A β-strand edge lying beside a largely apolar helix poses two chemical problems at once: its backbone amides need hydrogen-bonding partners, while the neighboring side chains need shelter from water. The ribosomal N-acetyltransferase YdaF from Moraxella presented such a site to a 65-residue minibinder. All structures and binding effects described here were computed, and none was measured.

Target sequence: MPRVIGARVNTACKFLLMRYAFEVLSYQTVALRTSSLNIRSQAAIERLGAKKDGVIRNQRTTQDGIICDTVMYSITADEWPNVKHNLQQKMQ

Starting binder: RKHLTIEDDDFSSDNSEPFLREFRRLADELDKAKSKKEQHRLFKRLAELFSKYFGAHITYDFSDV

The predicted pose of the binder on its target:
């Protein structure tokens, strides 16, 4: 059976980027941002284990000229070990 | 304080195997790297590849906006 590849690939790549950022390069925060109109992206970011930090109003304009907001998420270095563990279980 | 920002829609692609192979190859090289300079260089290449493939915008060493 073929697997759904796109979403799993995106998650696996984000996992690696975050692992290097936190564990090798000593980053303190990984921020993830998306449009208030993109519910699918918001759900995907939340499934990673990121916390919603807030919303910046009217920061974005769609290609159609619609004004919308930026939804702000983050994972901190203190949170990373738990997030890492949960993601590793989901990917295996 | 170091911050990585991924500004991205949840983007899917049809041809993930060549991308994933190269992404993993760079990640393996990063695992072997011994200096921070080389680690940063390889990380930038990983981020660039991710950005091109998924249409994302990745920034680092910047504060949030």
């Amino acid at each position: 059976m073929p697997r759904v590849i796109g979403a799993r690939v995106n998650t696996a790549c984000k996992f690696l980027l975050m692992r290097y950022a936190f564990e090798v390069l000593s980053y303190q925060t990984v921020a993830l941002r998306t449009s208030s109109l993109n519910i699918r992206s918001q759900a995907a970011i939340e499934r990673l284990g990121a916390k919603k930090d807030g919303v910046i109003r009217n920061q974005r304009t769609t290609q159609d000229g619609i004004i919308c907001d930026t939804v702000m998420y983050s994972i901190t270095a203190d949170e990373w070990p738990n997030v890492k563990h949960n993601l590793q279980q989901k990917m295996q | 304080r170091k911050h990585l920002t991924i500004e991205d829609d949840d983007f899917s692609s049809d041809n993930s195997e060549p991308f994933l192979r190269e992404f993993r190859r760079l990640a393996d090289e990063l695992d072997k790297a011994k200096s921070k300079k080389e680690q940063h260089r390889l990380f930038k290449r990983l981020a660039e590849l991710f950005s091109k493939y998924f249409g994302a915008h990745i920034t680092y060493d910047f504060s949030d906006v």

In the starting model, the binder's first strand paired with the target's strand from Thr29 to Arg33, and its two helices covered the target's helix from Val9 to Leu25. Each variant was made from the running best, initially this design, and compared with it.

The first variant changed binder Leu4 to Phe and Leu30 to Gln. Leu4 had rested against target Tyr27 and Val30, and Leu30 against target Tyr20. The predicted effect on binding was unfavorable. Phe4 additionally reached target Leu17, and Gln30 stayed on Tyr20. The ring may have crowded the strand, or the polar amide may have covered Tyr20 less well.

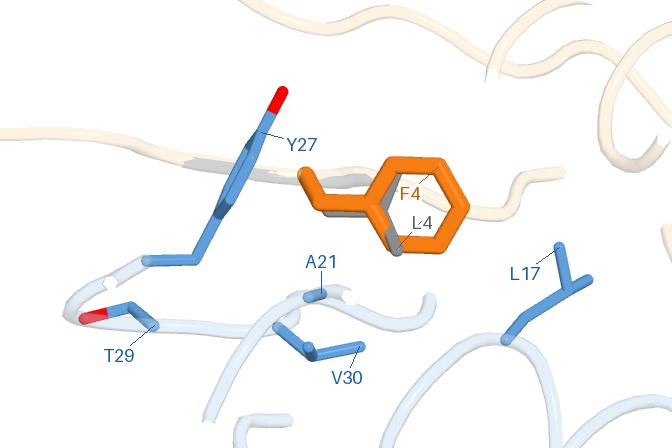
Leu4 to Phe near target Leu17, Tyr27 and Val30, with the old side chain gray, the new one orange and target residues blue. Each close-up shows one of several predicted models, with close polar atoms joined by dashes; the text goes by what most predictions agree on, which may be fewer bonds.

Binder Glu7 to Tyr and Leu46 to Tyr replaced, respectively, a salt bridge to target Arg60 and a contact with target Tyr20. When they were introduced, predicted binding was essentially unchanged. Tyr7 lost the bridge, while Tyr46 met target Leu16 and Leu17 and hydrogen-bonded to the backbone of target Cys13. Gain and loss may have cancelled.

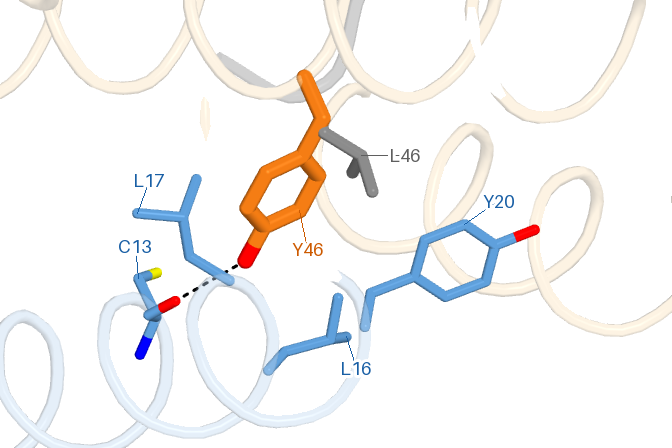
Leu46 to Tyr beside target Cys13, Leu16, Leu17 and Tyr20.

Binder His40, which grazed target Leu25, was changed to Thr, and Phe43, which nestled among target Leu17, Tyr20, Ala21 and Leu25, to Gln. Computed affinity was greatly reduced, and the complex could not be modelled with confidence. Placing a polar amide in that hydrophobic patch was the likelier cause, although it was not tested alone.

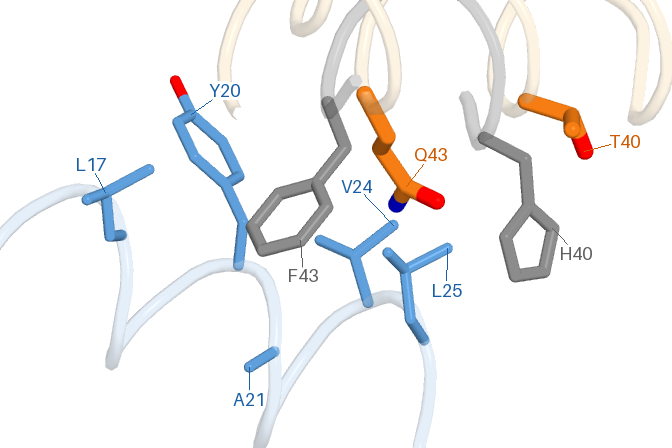
Phe43 to Gln and His40 to Thr, laid onto the earlier pose, near target Leu17, Tyr20, Ala21 and Leu25.

Binder Asp31 to Ile was paired with Gln39 to Val. Asp31 had formed a salt bridge with target Arg19 and a hydrogen bond with target Tyr20, while Gln39 had touched target Val24. Modeling suggested a large loss of affinity. Ile31 found no stable partner, Val39 met Tyr20, and the binder shifted, breaking strand pairing at its Lys2. The carboxylate may have helped to hold the helix in position.

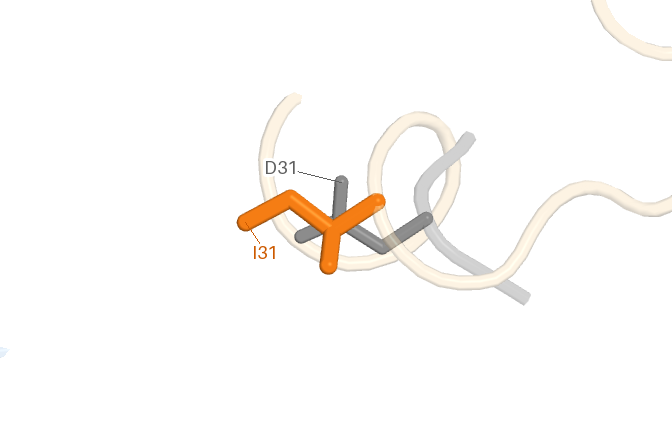
Asp31 to Ile, with the old binder laid onto the new pose and no target residue close enough to draw.

Binder Asp8, paired through its backbone with target Arg33, became Tyr, and Arg24, which skimmed target Leu16, became Trp. This variant was predicted to associate far less readily than the running best. Tyr8 reached target Thr34 and Ile45, and Trp24 target Ala12 and Leu16, but binder Phe19, Phe23 and Phe54 each lost contact with part of the target helix. The added bulk perhaps pried the surfaces apart.

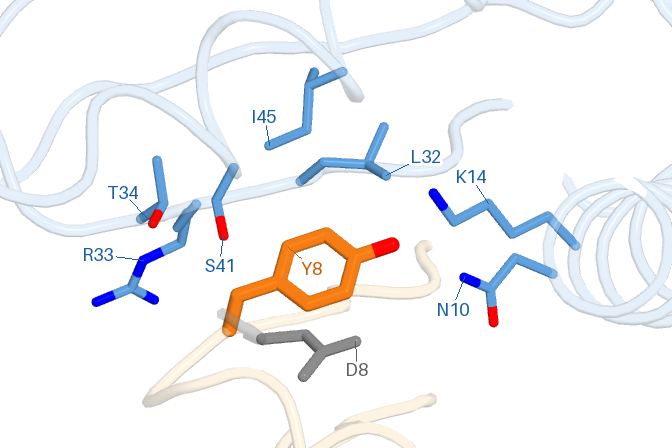
Asp8 to Tyr among target Lys14, Arg33, Thr34 and Ile45.

Binder Lys36 to Ile removed a hydrogen-bond donor to the backbone of target Val24, and Ile58 to Val shortened a residue that just reached target Leu17. Once both were made, the modelled interaction was undermined. Neither new residue held a steady contact. Isoleucine cannot donate a side-chain hydrogen bond, which may account for part of the loss.

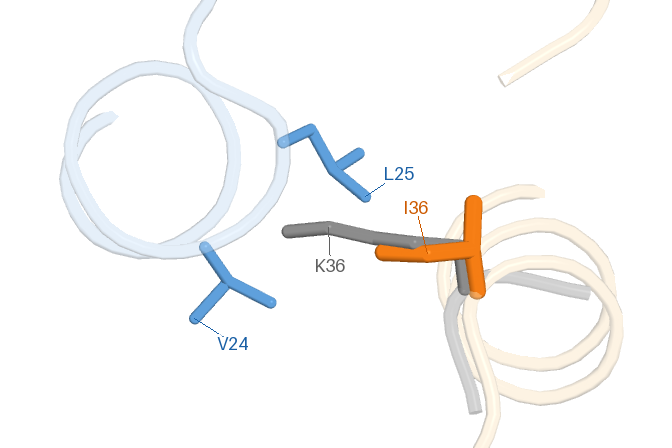
Lys36 to Ile near target Val24 and Leu25.

Binder Ala47 to Ile, at a position marginally touching target Leu17, was evaluated with Val65 to Phe, which lay clear of the target. The computed effect was neutral. Neither larger side chain gained appreciable contact. Binder Lys36 and Gln39 also let go of target Val24, so those contacts appeared dispensable in this setting.

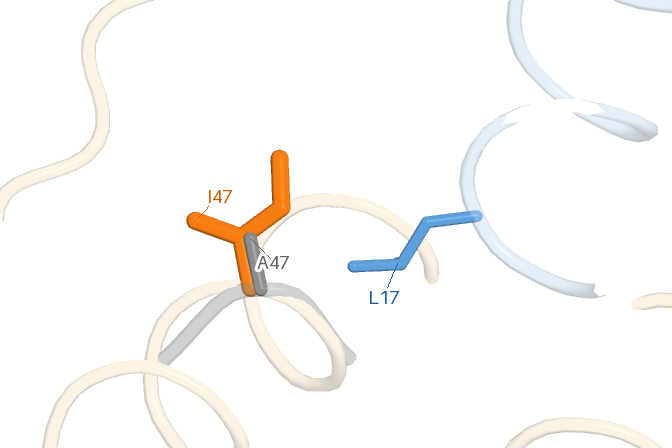
Ala47 to Ile beside target Leu17.

Binder Ser12, with no lasting target contact, was changed to Thr, and Leu30, on target Tyr20, to Ile. Predicted binding remained about the same. Thr12 met target Arg40, while Ile30 left Tyr20 and only brushed target Leu16 and Arg19. Binder Lys2 lost its strand pairing, possibly offset by new packing of binder Leu4 against target Leu17 and Ala21.

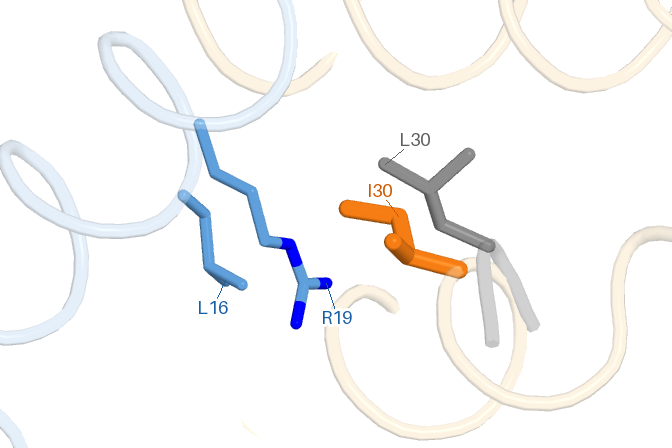
Leu30 to Ile near target Leu16 and Arg19, with the old binder laid onto the new pose.

Binder Asp8 to Asn and Leu46 to Met altered residues that had contacted the backbone of target Arg33 and the side chain of target Tyr20, respectively. Computed affinity improved, and this variant became the running best, carrying both substitutions forward. Asn8 kept the backbone pairing and added a hydrogen bond to target Arg60, while Met46 remained on Tyr20. Either the new bond or the flexible fit of methionine could have been responsible.

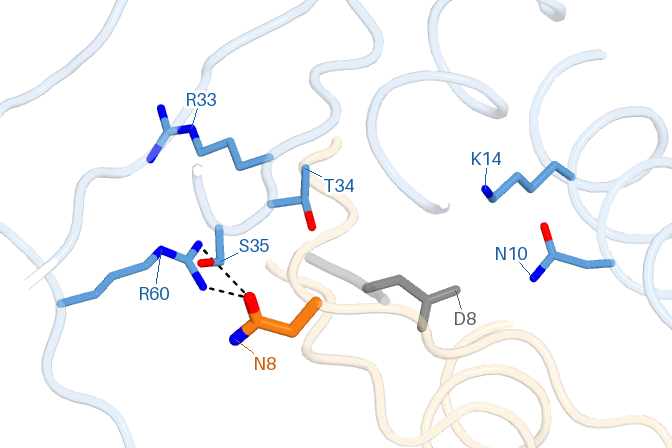
Asp8 to Asn among target Asn10, Lys14, Arg33 and Arg60.

Binder Glu7 to Arg and Asn8 to Tyr then replaced two polar partners of target Arg60. Modeling indicated that the binder lost much of its affinity. Arg7 brought a positive charge close to Arg60, and Tyr8 pushed in among target Lys14, Ser41, Ala44 and Ile45 as binder Asp9 lost its bonds to target Asn10 and Lys14. Repulsion and crowding were both plausible, and tyrosine at position 8 had again accompanied a large decline.

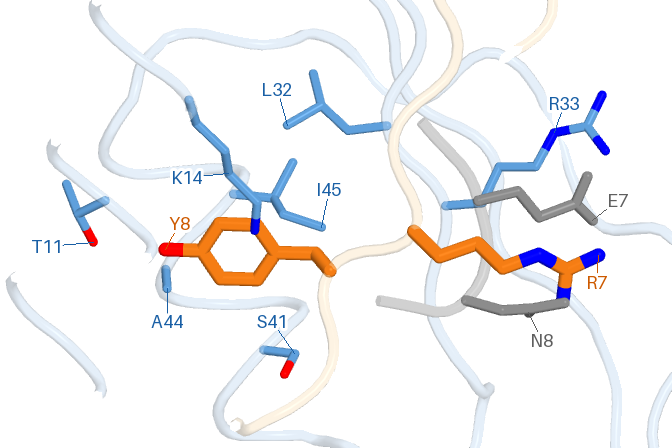
Asn8 to Tyr and Glu7 to Arg near target Lys14, Arg33, Ser41 and Ile45, with the old binder laid onto the new pose.

Binder Thr5, lying against target Ala31 and Arg33, became Ser, and Phe54, covering target Val9, Asn10 and Cys13, became Ala. The variant was expected to associate less readily than the running best. Ser5 scarcely reached Arg33, and Ala54 scarcely reached Asn10. Both truncations removed packing surface, which probably explained the decline.

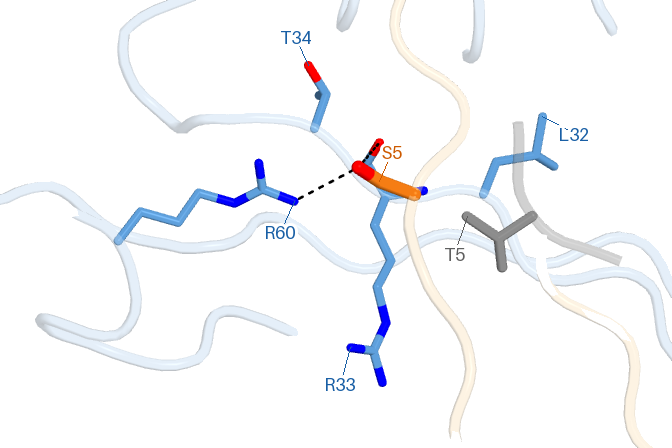
Thr5 to Ser near target Leu32, Arg33 and Thr34, with the old binder laid onto the new pose.

Binder Phe11, which touched target Asn10, Arg40 and Ala44, was changed to Leu, and Lys36, bonded to the backbone of target Val24, to Arg. With both in place, the predicted interaction was preserved. Each replacement reproduced its predecessor's contacts, suggesting that a hydrophobe of moderate size and a long cationic donor sufficed at these positions.

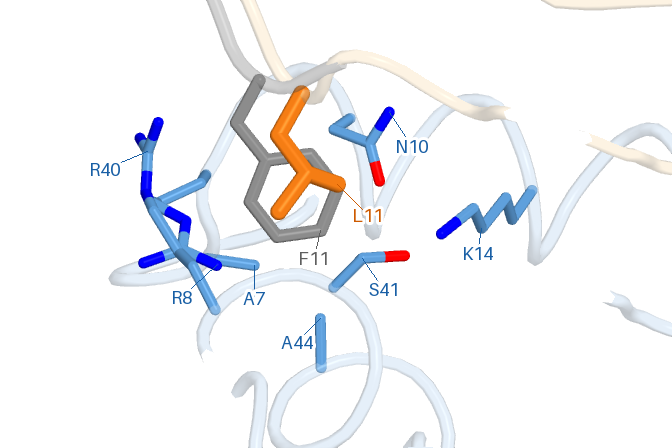
Phe11 to Leu among target Asn10, Arg40 and Ala44.

Binder Arg1 to Ala, at a residue resting on target Gln28, was evaluated with Arg24 to Ile, which had no steady partner in the running best. The prediction was neutral. Ala1 made only slight contact with Gln28, as did Ile24 with target Leu16. Neither peripheral arginine seemed to have contributed much.

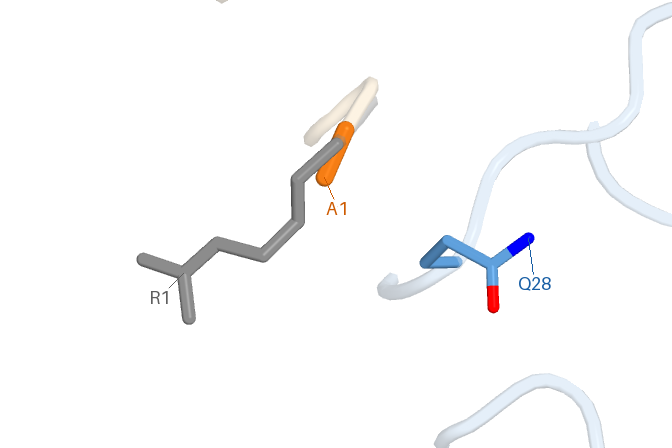
Arg1 to Ala beside target Gln28.

Binder Leu20 to Ile and Leu30 to Tyr changed residues packed against target Val9 and Tyr20, respectively. Their introduction weakened predicted binding. Both contacts persisted and Tyr30 also reached target Val24, but binder Asp31 no longer packed against Tyr20. The larger ring may have displaced its neighbor, though a cost from the β-branched Ile20 within a helix was also possible.

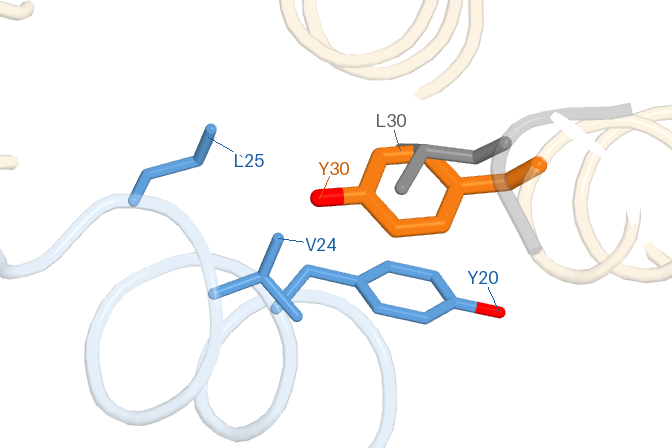
Leu30 to Tyr near target Tyr20, Val24 and Leu25.

Binder Phe11 to Trp was combined with Phe23 to Gln. Phe11 had touched target Asn10, Arg40 and Ala44, and Phe23 had covered target Cys13, Leu16 and Leu17. Modelled affinity was reduced. Neither replacement kept a stable contact. Tryptophan was perhaps too large for a site that had accepted leucine, and glutamine too polar for the helix face.

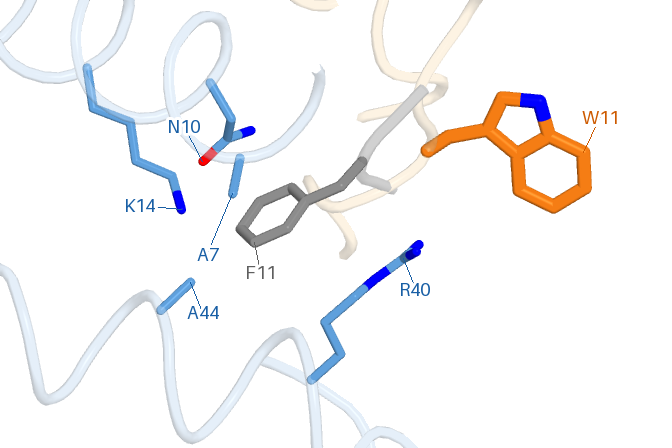
Phe11 to Trp near target Asn10, Arg40 and Ala44.

Binder Arg1, on target Gln28, became Ser, and Leu30, on target Tyr20, became Val. Modeling suggested that the binder lost affinity. Ser1 disengaged, and although Val30 still touched Tyr20, binder Ala27 no longer did. Strand pairing between binder Lys2 and target Thr29 also lapsed. Since alanine at position 1 and isoleucine at position 30 had been tolerated, the contacts offered no clear explanation.

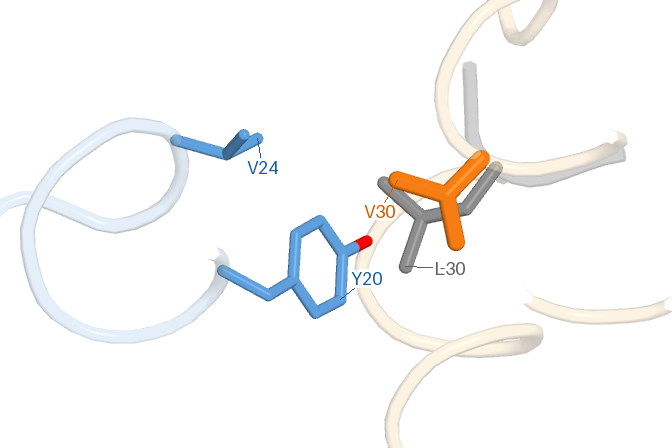
Leu30 to Val beside target Tyr20 and Val24.

Binder Arg1 to Ala, next to target Gln28, was paired with Glu7 to Asp, at the residue that lay on target Arg33 and formed a salt bridge with target Arg60. This variant was predicted to associate more readily, and it became the running best. Ala1 and Asp7 kept those contacts, while binder Asn8 turned from Arg60 to target Asn10 and Lys14, taking over from binder Asp9. The shorter carboxylate may have allowed this rearrangement. The earlier neutral variant containing Ala1 pointed toward Asp7 as the cause, without isolating it.

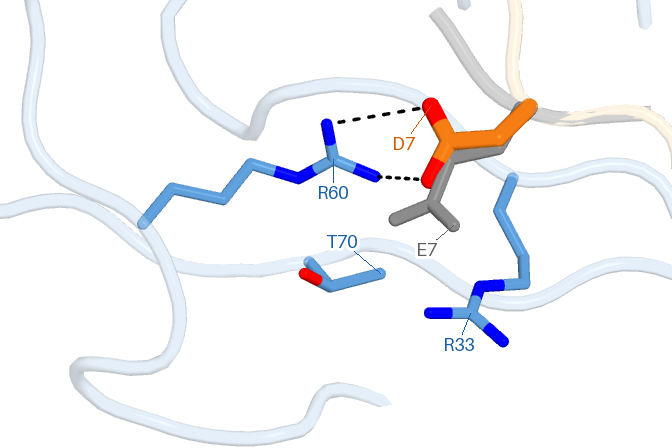
Glu7 to Asp near target Arg33, Arg60 and Thr70.

This design, carrying Arg1 to Ala, Glu7 to Asp, Asp8 to Asn and Leu46 to Met, was the best overall. It was predicted to bind better than the starting design, and its interface was modelled with confidence.

Final binder: AKHLTIDNDDFSSDNSEPFLREFRRLADELDKAKSKKEQHRLFKRMAELFSKYFGAHITYDFSDV

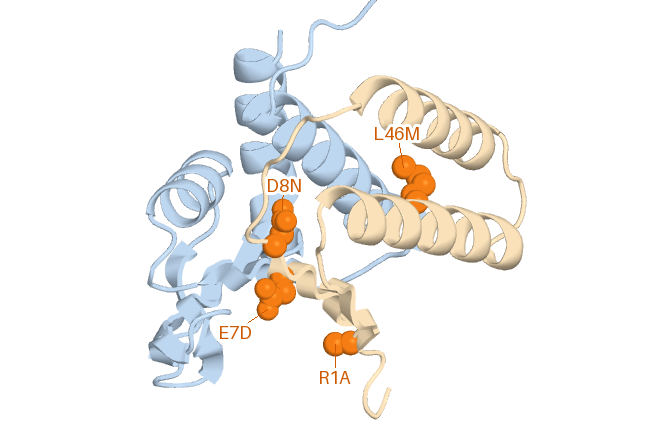
The final complex, with the target pale blue, the binder pale orange and side chains differing from the start shown as orange spheres.

Taken together, the predictions favored a binder that paired residues 2 to 8 with the target's strand and covered the adjacent helix with hydrophobic side chains. Binder Phe43 occupied the patch formed by target Leu17, Tyr20, Ala21 and Leu25, while binder Phe19, Phe23, Phe50 and Phe54 covered the stretch from target Val9 to Leu17. Around target Tyr20, the preferred binder residues were Leu30, Met46 and a hydrogen-bonding Asp31. Binder position 11 accepted Phe or Leu, and position 36 Lys or Arg. Where the strand ended, the predictions favored compact polar residues: binder Asp7 and Asp9 facing target Arg60, and Asn8 bonding to target Asn10 and Lys14.

Because substitutions always came in pairs, the liabilities remained inferences. The predictions disfavored tyrosine at binder position 8, a positive charge at position 7, a hydrophobe in place of Asp31, and polar or truncated replacements for Phe23, Phe43 and Phe54. Enlarging side chains to add contacts brought no predicted gain, and both improvements came with modest changes at positions already in the interface.